The target is a bacterial calcium-binding protein, or possibly one domain of it: MIDEAVVDCYNESEQAMGLFTMIEESLSLPFPITIFGVQVTVEAVRQNDTGEVVAVCTRGRERQNIPIVDLPLPTPRPKGAEWIEAYRRWARGR

The starting binder is a nanobody: QVQLVESGGGLVQAGGSLRLSCTASGYTSDIRLMAWYRQAPGKERELVAAILFGGYTFYADSVKGRFTISRDNTKNTVSLQMDSLKPEDTAVYYCNAMRIGPGDGEPEQFWGQGTQVTVSS

Here is the predicted structure of the unmutated complex.
Amino acid sequence: MIDEAVVDCYNESEQAMGLFTMIEESLSLPFPITIFGVQVTVEAVRQNDTGEVVAVCTRGRERQNIPIVDLPLPTPRPKGAEWIEAYRRWARGR
Amino acid sequence: QVQLVESGGGLVQAGGSLRLSCTASGYTSDIRLMAWYRQAPGKERELVAAILFGGYTFYADSVKGRFTISRDNTKNTVSLQMDSLKPEDTAVYYCNAMRIGPGDGEPEQFWGQGTQVTVSS
């Protein structure tokens, strides 16, 4: 999975973009998560200014971008979540 | 395999301040989320504040502007600065930590034993 996402990538920035592209194409959105006993909705994924993949999370009127490496995934996980796992392994292993 | 040790609870007058601290020890790999919960007699346990590895924070509406959560990722320590304390803040405060591996569906949670905070009028 990681190798598939980073084919023809020369550096970490391009590798992160490749993994982001796979997540964006594959992840079924939106989906709920429970964090600290509070339900929030993951509405979208983005790359921030430093190239990190973030989840756009909402709760009522509040909106917060949370790095996807820090986001608990629900059980059962949404379709395409395997690409989130691939991104986390890549990000934590560098 | 993870132990959470809380400190800083006690008795304080309304309007006063306390600082709670909690340190995770043992196998602390991938502790990405830390939080404080509280439970008052006869009530359900509720989130007070939470902080992610990257510094993102959540607060219960009842404590916004009065409480501040912070963490030291190198020591796996989370702290809760509690200012302008009210009698309604009286509860047992529990430290919580969550391990989030890179894989799917398996966050582990760990809980401290709790520390009593009593706010007298």

Numbering is sequential along each chain, without an antibody scheme. All structures and binding effects here are computed; none are measured. The site combines nonpolar target residues (Ile35, Phe36, Ile66, Pro67, Pro72) with the acidic Asp70 and several arginines. The binder's CDR1 forms salt bridges from Asp30 to target Arg92 and from Arg32 to target Asp70. CDR2 lies along target residues 64 to 70, while CDR3 reaches target Pro72, Arg77, Arg88, Arg89 and Arg92. Each round changes the working design, the best binder so far.

Round 1 tries p.Ser29Phe + p.Leu52Phe. Ser29 in CDR1 has no lasting contact, and Leu52 in CDR2 rests against target Asp70. Applied to this binder, the pair yields a tighter predicted binder and becomes the working design. Phe29 stays off the target, whereas Phe52 adds target Ile66 and Pro67. A broad ring covering nonpolar surface is the likelier benefit, though the changes are not separated.

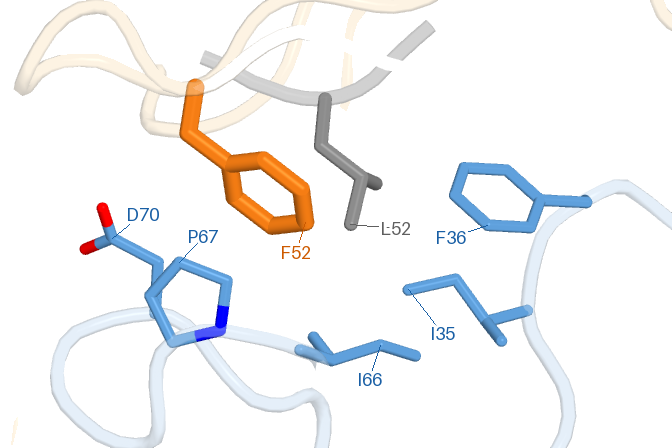
p.Leu52Phe beside target Phe36, Ile66, Pro67 and Asp70, with the old side chain gray, the new one orange and target residues blue. Only one of the repeated predictions is pictured each time, with dashes for its possible hydrogen bonds; some don't hold up in repeat predictions, and the text doesn't count them.

Round 2 tries p.Phe53Arg + p.Asp104Thr. Phe53 in CDR2 grazes target Asp70, and Asp104 in CDR3 forms a salt bridge with target Arg77. The variant is probably a worse binder by prediction and is dropped. Arg53 gains no salt bridge, while Thr104 touches target Arg77 and Glu85 without a charge. The lost ion pair may be the cost.

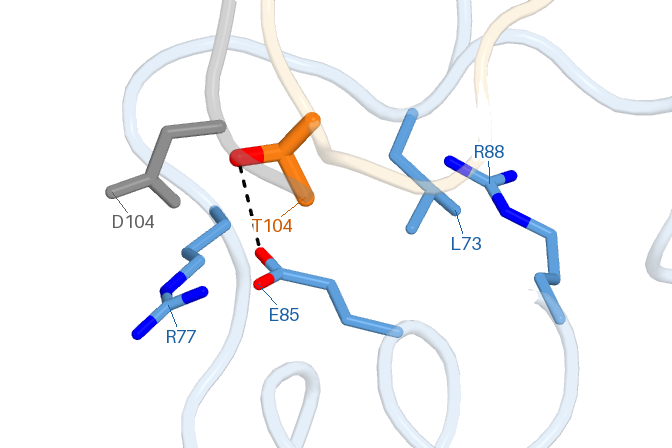
p.Asp104Thr with target Leu73, Arg77, Glu85 and Arg88.

Round 3 tries p.Leu33Ile + p.Tyr56Pro + p.Gly103Asp. Leu33 in CDR1 contacts target Ile35 and Phe36, Tyr56 in CDR2 contacts target Pro67, and Gly103 in CDR3 skims target Arg77 and Glu85. The computed call is that binding is up, and all three are kept. Ile33 retains only Phe36, Pro56 meets Ile66 as well as Pro67, and Asp103 forms a salt bridge with target Arg89. Both the new charge pair and a stiffer CDR2 could contribute.

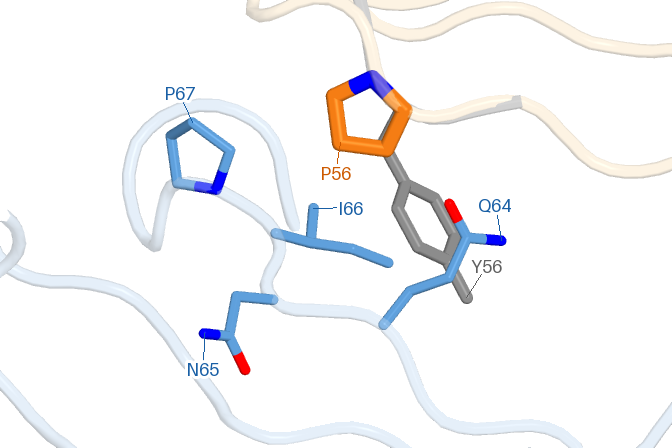
p.Tyr56Pro with target Gln64, Asn65, Ile66 and Pro67, the old binder laid onto the new pose.

Round 4 tries p.Phe52His + p.Thr57Gly. Phe52 now sits against target Ile35, Phe36, Ile66 and Asp70, and the backbone of Thr57 hydrogen-bonds to target Gln64. As far as predicted binding goes, the pair is highly detrimental and is discarded. No reliable complex emerges. Histidine is polar for this greasy patch, and glycine may loosen the loop.

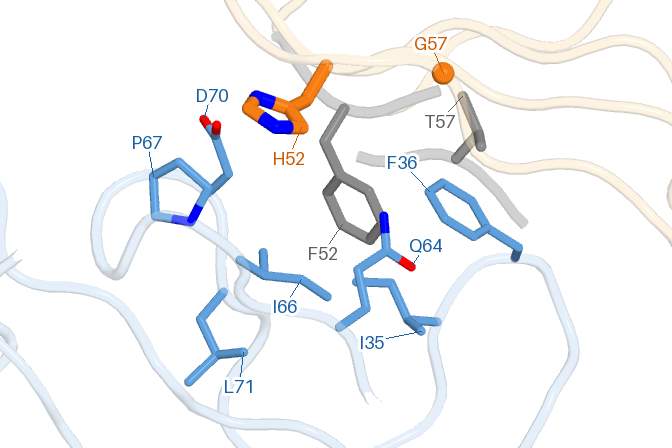
p.Phe52His + p.Thr57Gly with target Ile35, Phe36, Gln64, Ile66 and Asp70.

Round 5 tries p.Phe52Pro + p.Gly101Gln + p.Asp104Phe. Phe52 covers the nonpolar patch, the Gly101 backbone in CDR3 bonds to target Arg92, and Asp104 pairs with target Arg77. Predicted binding goes down, so the working design stands. Pro52 keeps only target Asp70, and the Gln101 backbone bonds to target Arg88 instead. Phe104 packs widely, from target Leu73 to Glu85, apparently without repaying the lost ring and salt bridge.

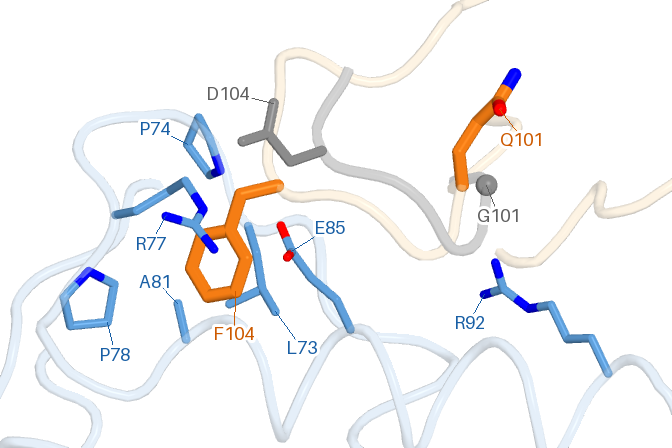
p.Asp104Phe + p.Gly101Gln with target Leu73, Arg77, Pro78, Glu85 and Arg92.

Round 6 tries p.Asp30Leu + p.Phe53Tyr + p.Ile100Arg. Asp30 pairs with target Arg92, Phe53 brushes target Asp70, and Ile100 in CDR3 rests on target Pro72 while its backbone bonds to Arg92. These changes yield a far looser predicted binder and are rejected. Leu30 and Tyr53 hold no steady contact, and Arg100 shifts to target Val69. Removing an acid and adding a base near the target's arginines is plausibly unfavorable.

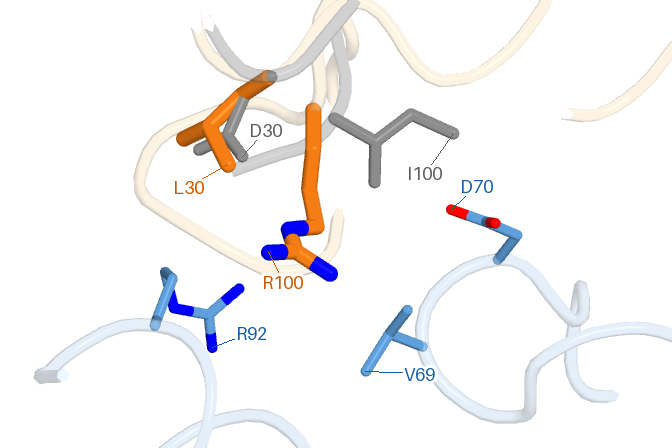
p.Ile100Arg + p.Asp30Leu with target Val69, Asp70 and Arg92, the old binder laid onto the new pose.

Round 7 tries p.Phe52Trp + p.Gly54Lys + p.Ile100Leu. Phe52 lies on the nonpolar patch, the Gly54 backbone bonds to target Asp70, and Ile100 contacts target Pro72. The prediction points to a much worse binder, which is not kept. Its placement on the target is uncertain. Tryptophan and lysine may together crowd a closely fitted CDR2.

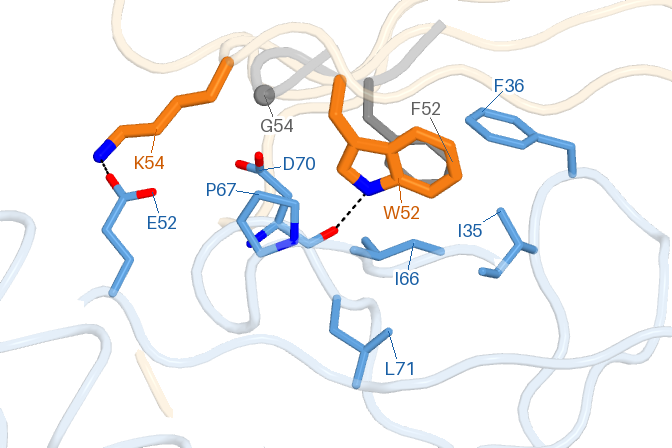
p.Phe52Trp + p.Gly54Lys with target Ile35, Phe36, Ile66 and Asp70.

Round 8 tries p.Phe52Tyr + p.Phe58Tyr. Both CDR2 rings contact target Phe36 and Ile66, and Phe58 also reaches target Val40 and Arg59. The computed call is that binding is sharply down, and neither is adopted. Tyr52 stays on the patch but loses Phe36, while Tyr58 merely grazes target Gln64. Each change adds only a hydroxyl, which suggests that at least one position has no room or partner for a polar tip.

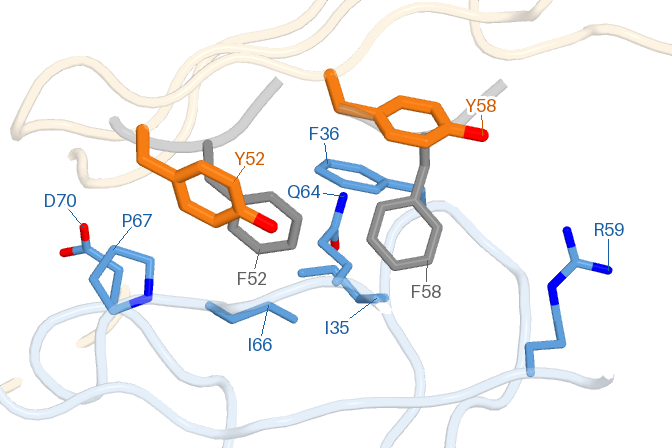
p.Phe52Tyr + p.Phe58Tyr with target Phe36, Arg59, Gln64 and Ile66.

Round 9 tries p.Asp30Trp + p.Phe53Lys. Asp30 forms its salt bridge with target Arg92, and Phe53 is at the fringe of target Asp70. For predicted binding the pair is detrimental and is set aside. Trp30 still lies against Arg92, and Lys53 gains no real hold on Asp70. Packing alone may be a poor substitute for the ion pair.

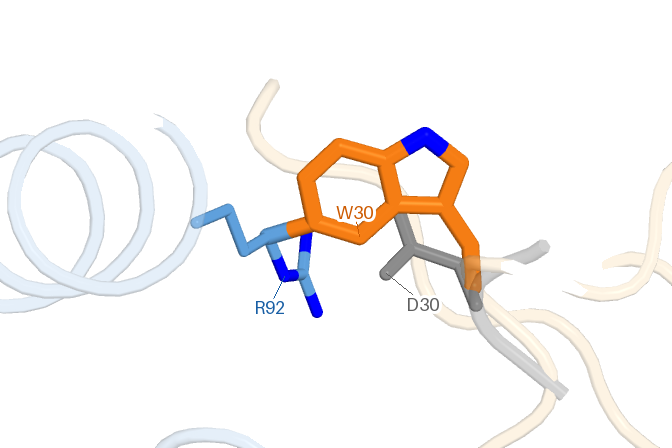
p.Asp30Trp with target Arg92.

Round 10 tries p.Pro56Ile + p.Pro102Ile. Pro56 contacts target Ile66 and Pro67, and Pro102 in CDR3 lies against target Arg88, Arg89 and Arg92. Predicted binding goes down, and both prolines stay. Ile102 keeps the same partners, but Ile56 loses Ile66 and the bond from binder Gly54 to target Asp70 disappears. The prolines may help by shaping their loops.

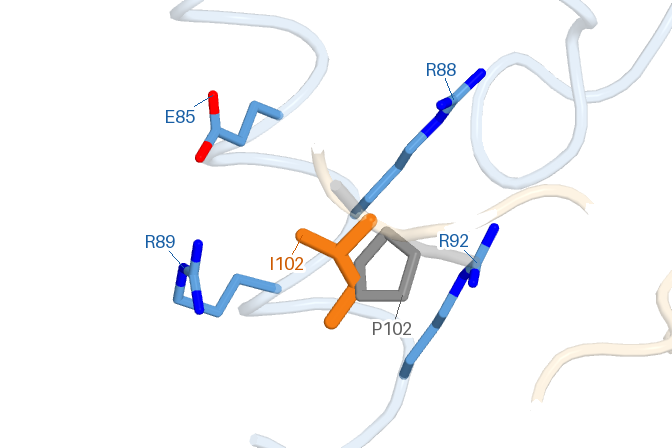
p.Pro102Ile with target Glu85, Arg88, Arg89 and Arg92.

Round 11 tries p.Arg32Glu + p.Phe58Thr. Arg32 pairs with target Asp70, although it also lies near the like-charged target Arg92, and Phe58 spans target Phe36, Val40, Arg59 and Ile66. The pair yields a far looser predicted binder and is abandoned. No binding mode can be trusted. Glutamate would repel Asp70 and threonine would leave nonpolar surface uncovered, so either could be responsible.

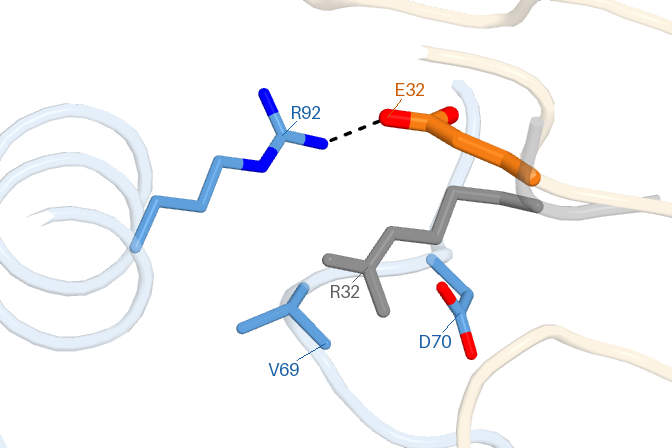
p.Arg32Glu with target Val69, Asp70 and Arg92.

Round 12 tries p.Phe52Asn + p.Gly101Asn. Phe52 meets target Ile35, Phe36 and Ile66, and the Gly101 backbone bonds to target Arg92. The variant is modelled as probably a much worse binder and goes no further. It finds no convincing position on the target. A small amide seems ill suited to replacing the ring, although Asn101 may also disturb CDR3.

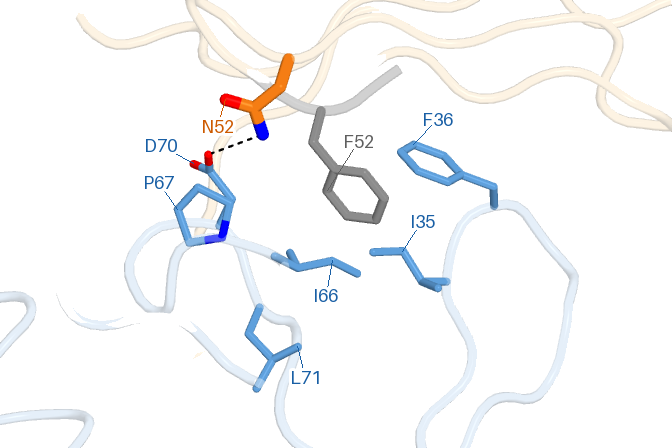
p.Phe52Asn with target Ile35, Phe36, Ile66 and Asp70.

Round 13 tries p.Phe53Leu + p.Gly54Tyr + p.Gly101Ile. Phe53 skims target Asp70, while the glycine backbones bond to target Asp70 and Arg92 respectively. The computed call is that binding is far down, leaving the working design unchanged. Leu53 and Tyr54 make no lasting contact, and Ile101 only brushes Arg92. Both hydrogen bonds vanish, perhaps because bulky residues cannot follow the same backbone path.

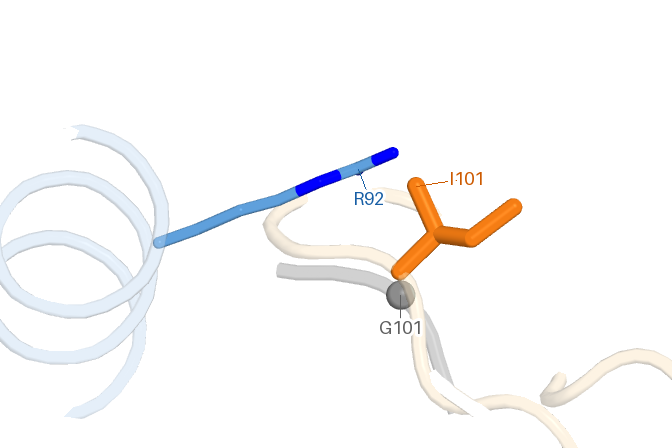
p.Gly101Ile with target Arg92.

Round 14 tries p.Ile100Val + p.Glu106Leu, both in CDR3. Ile100 contacts target Pro72 and bonds through its backbone to target Arg92, while Glu106 has no steady partner. As far as predicted binding goes, the pair is beneficial and is carried forward. Val100 contacts target Leu71 and Pro72, and Leu106 grazes target Thr75. Binder Phe52 also reaches Leu71, and Asp103 replaces Asp30 as the salt-bridge partner of Arg92. The shorter valine may let the loops settle closer, though Leu106 may share the credit.

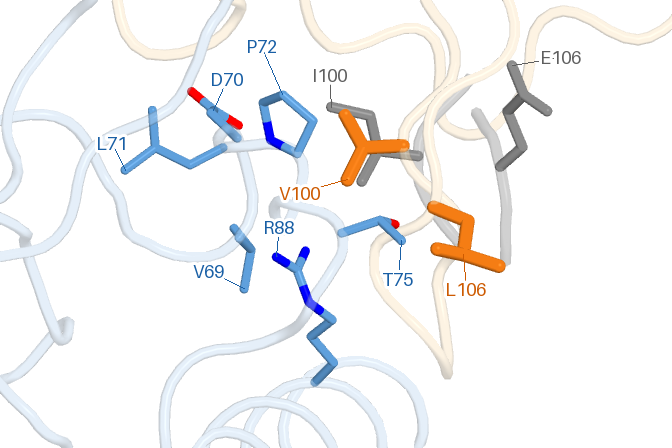
p.Ile100Val + p.Glu106Leu with target Leu71, Pro72, Thr75 and Arg88.

Round 15 tries p.Ile33Val + p.Phe52Asp + p.Phe53Thr. Ile33 contacts target Phe36, Phe52 covers the patch that now includes target Leu71, and Phe53 grazes target Asp70. Predicted binding goes down steeply, and the variant is discarded. No dependable complex forms. Asp52 is the chief suspect, since it would put a negative charge among nonpolar residues and beside Asp70.

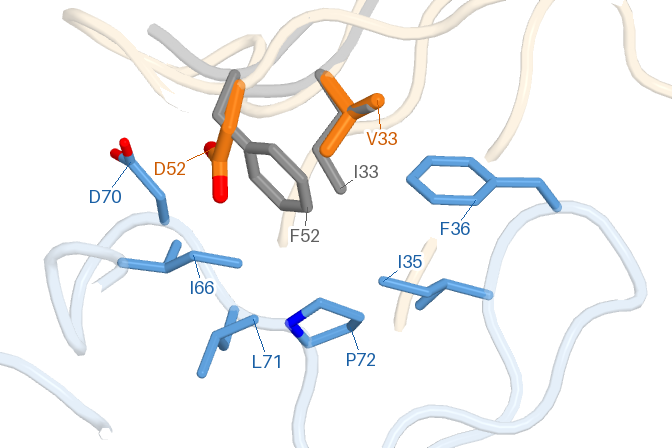
p.Phe52Asp + p.Ile33Val with target Phe36, Ile66, Asp70 and Leu71, the variant laid onto the earlier design's pose.

Round 16 tries p.Pro56Val + p.Gly105Met. Pro56 rests on target Ile66, and Gly105 in CDR3 forms a backbone-to-backbone hydrogen bond with target Leu73. The pair yields a far looser predicted binder and is not retained. Val56 contacts Ile66 and target Gln64, while Met105 meets target Arg77 and lacks the backbone bond. Binder Phe52 and Val100 lose target Leu71, and Asp103 loses its bridge to Arg92, suggesting that the closer fit is undone.

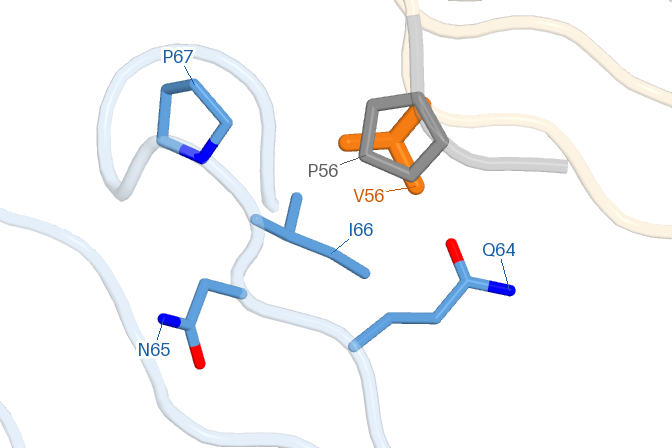
p.Pro56Val with target Gln64, Asn65, Ile66 and Pro67.

Round 17 tries p.Pro56Gln + p.Met98Leu. Pro56 contacts target Ile66, and Met98 in CDR3 contacts target Pro72. By prediction this is probably a neutral change, so the working design stays. Gln56 keeps Ile66 and hydrogen-bonds to the backbone of target Asn65, while Leu98 loses Pro72. Gain and loss may cancel, or both may be small; either way, position 56 does not appear to require proline.

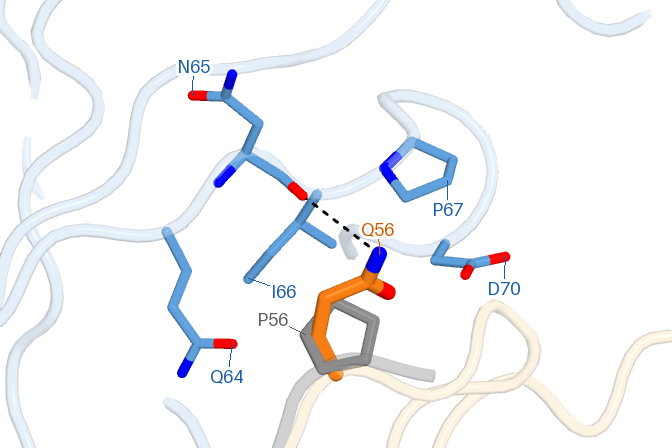
p.Pro56Gln with target Gln64, Asn65, Ile66 and Pro67.

Round 18 tries p.Val100Ile + p.Asp104Thr. Val100 contacts target Leu71 and Pro72, while Asp104 now only skims target Leu73 and Glu85. The computed call is that binding is sharply down, and the pair is rejected. Ile100 and Phe52 both lose Leu71, and target Arg92 returns from binder Asp103 to Asp30. This reversal of round 14 fits a preference for valine, but Thr104, also present in the unfavorable round 2, could contribute.

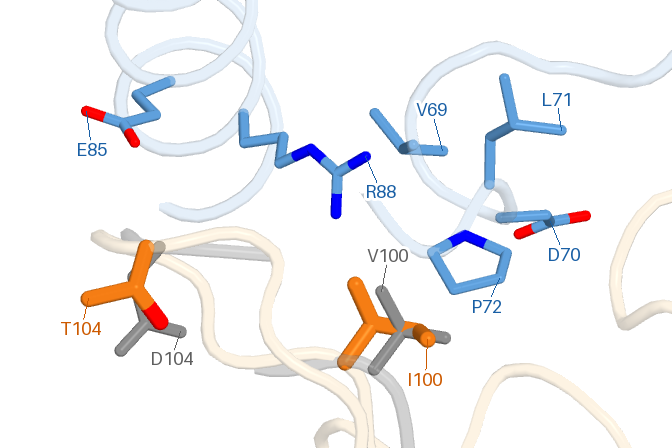
p.Val100Ile + p.Asp104Thr with target Leu71, Pro72, Glu85 and Arg88.

The best design overall comes from round 14 and carries p.Ser29Phe + p.Leu33Ile + p.Leu52Phe + p.Tyr56Pro + p.Ile100Val + p.Gly103Asp + p.Glu106Leu. It has a confidently modelled interface and is predicted to bind far better than the start: QVQLVESGGGLVQAGGSLRLSCTASGYTFDIRIMAWYRQAPGKERELVAAIFFGGPTFYADSVKGRFTISRDNTKNTVSLQMDSLKPEDTAVYYCNAMRVGPDDGLPEQFWGQGTQVTVSS

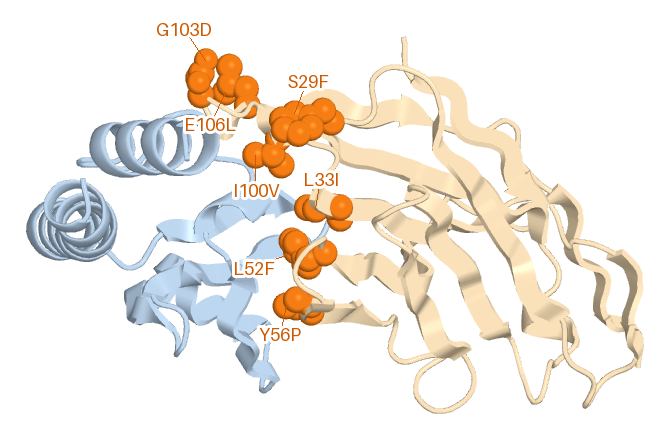
The final complex, with the target pale blue, the binder pale orange and side chains that differ from the start as orange spheres.

The predictions favor a nonpolar core around target Phe36 and Ile66, served by phenylalanines at binder positions 52 and 58, with Ile33, Leu47 and Ala50 also meeting Phe36. Target Leu71 and Pro72 appear to suit a compact valine at binder position 100, with Met98 and Pro107 adding to the contact with Pro72. Binder position 56 accepts proline or glutamine. Around this core the predictions favor complementary charges: binder Arg32 for target Asp70, Asp103 for target Arg89 and Arg92, and framework Lys64 for target Glu62.

They disfavor polar, charged or larger residues at binder position 52, removal of the ring at 58 or a hydroxyl on it, and charge reversal at 32. Variants that replace the glycines at 54, 101 or 105, or Asp104, also fare worse, as do those replacing Phe53, whose slight contact does not explain this. Because every round combines changes, these preferences remain inferences about the individual positions.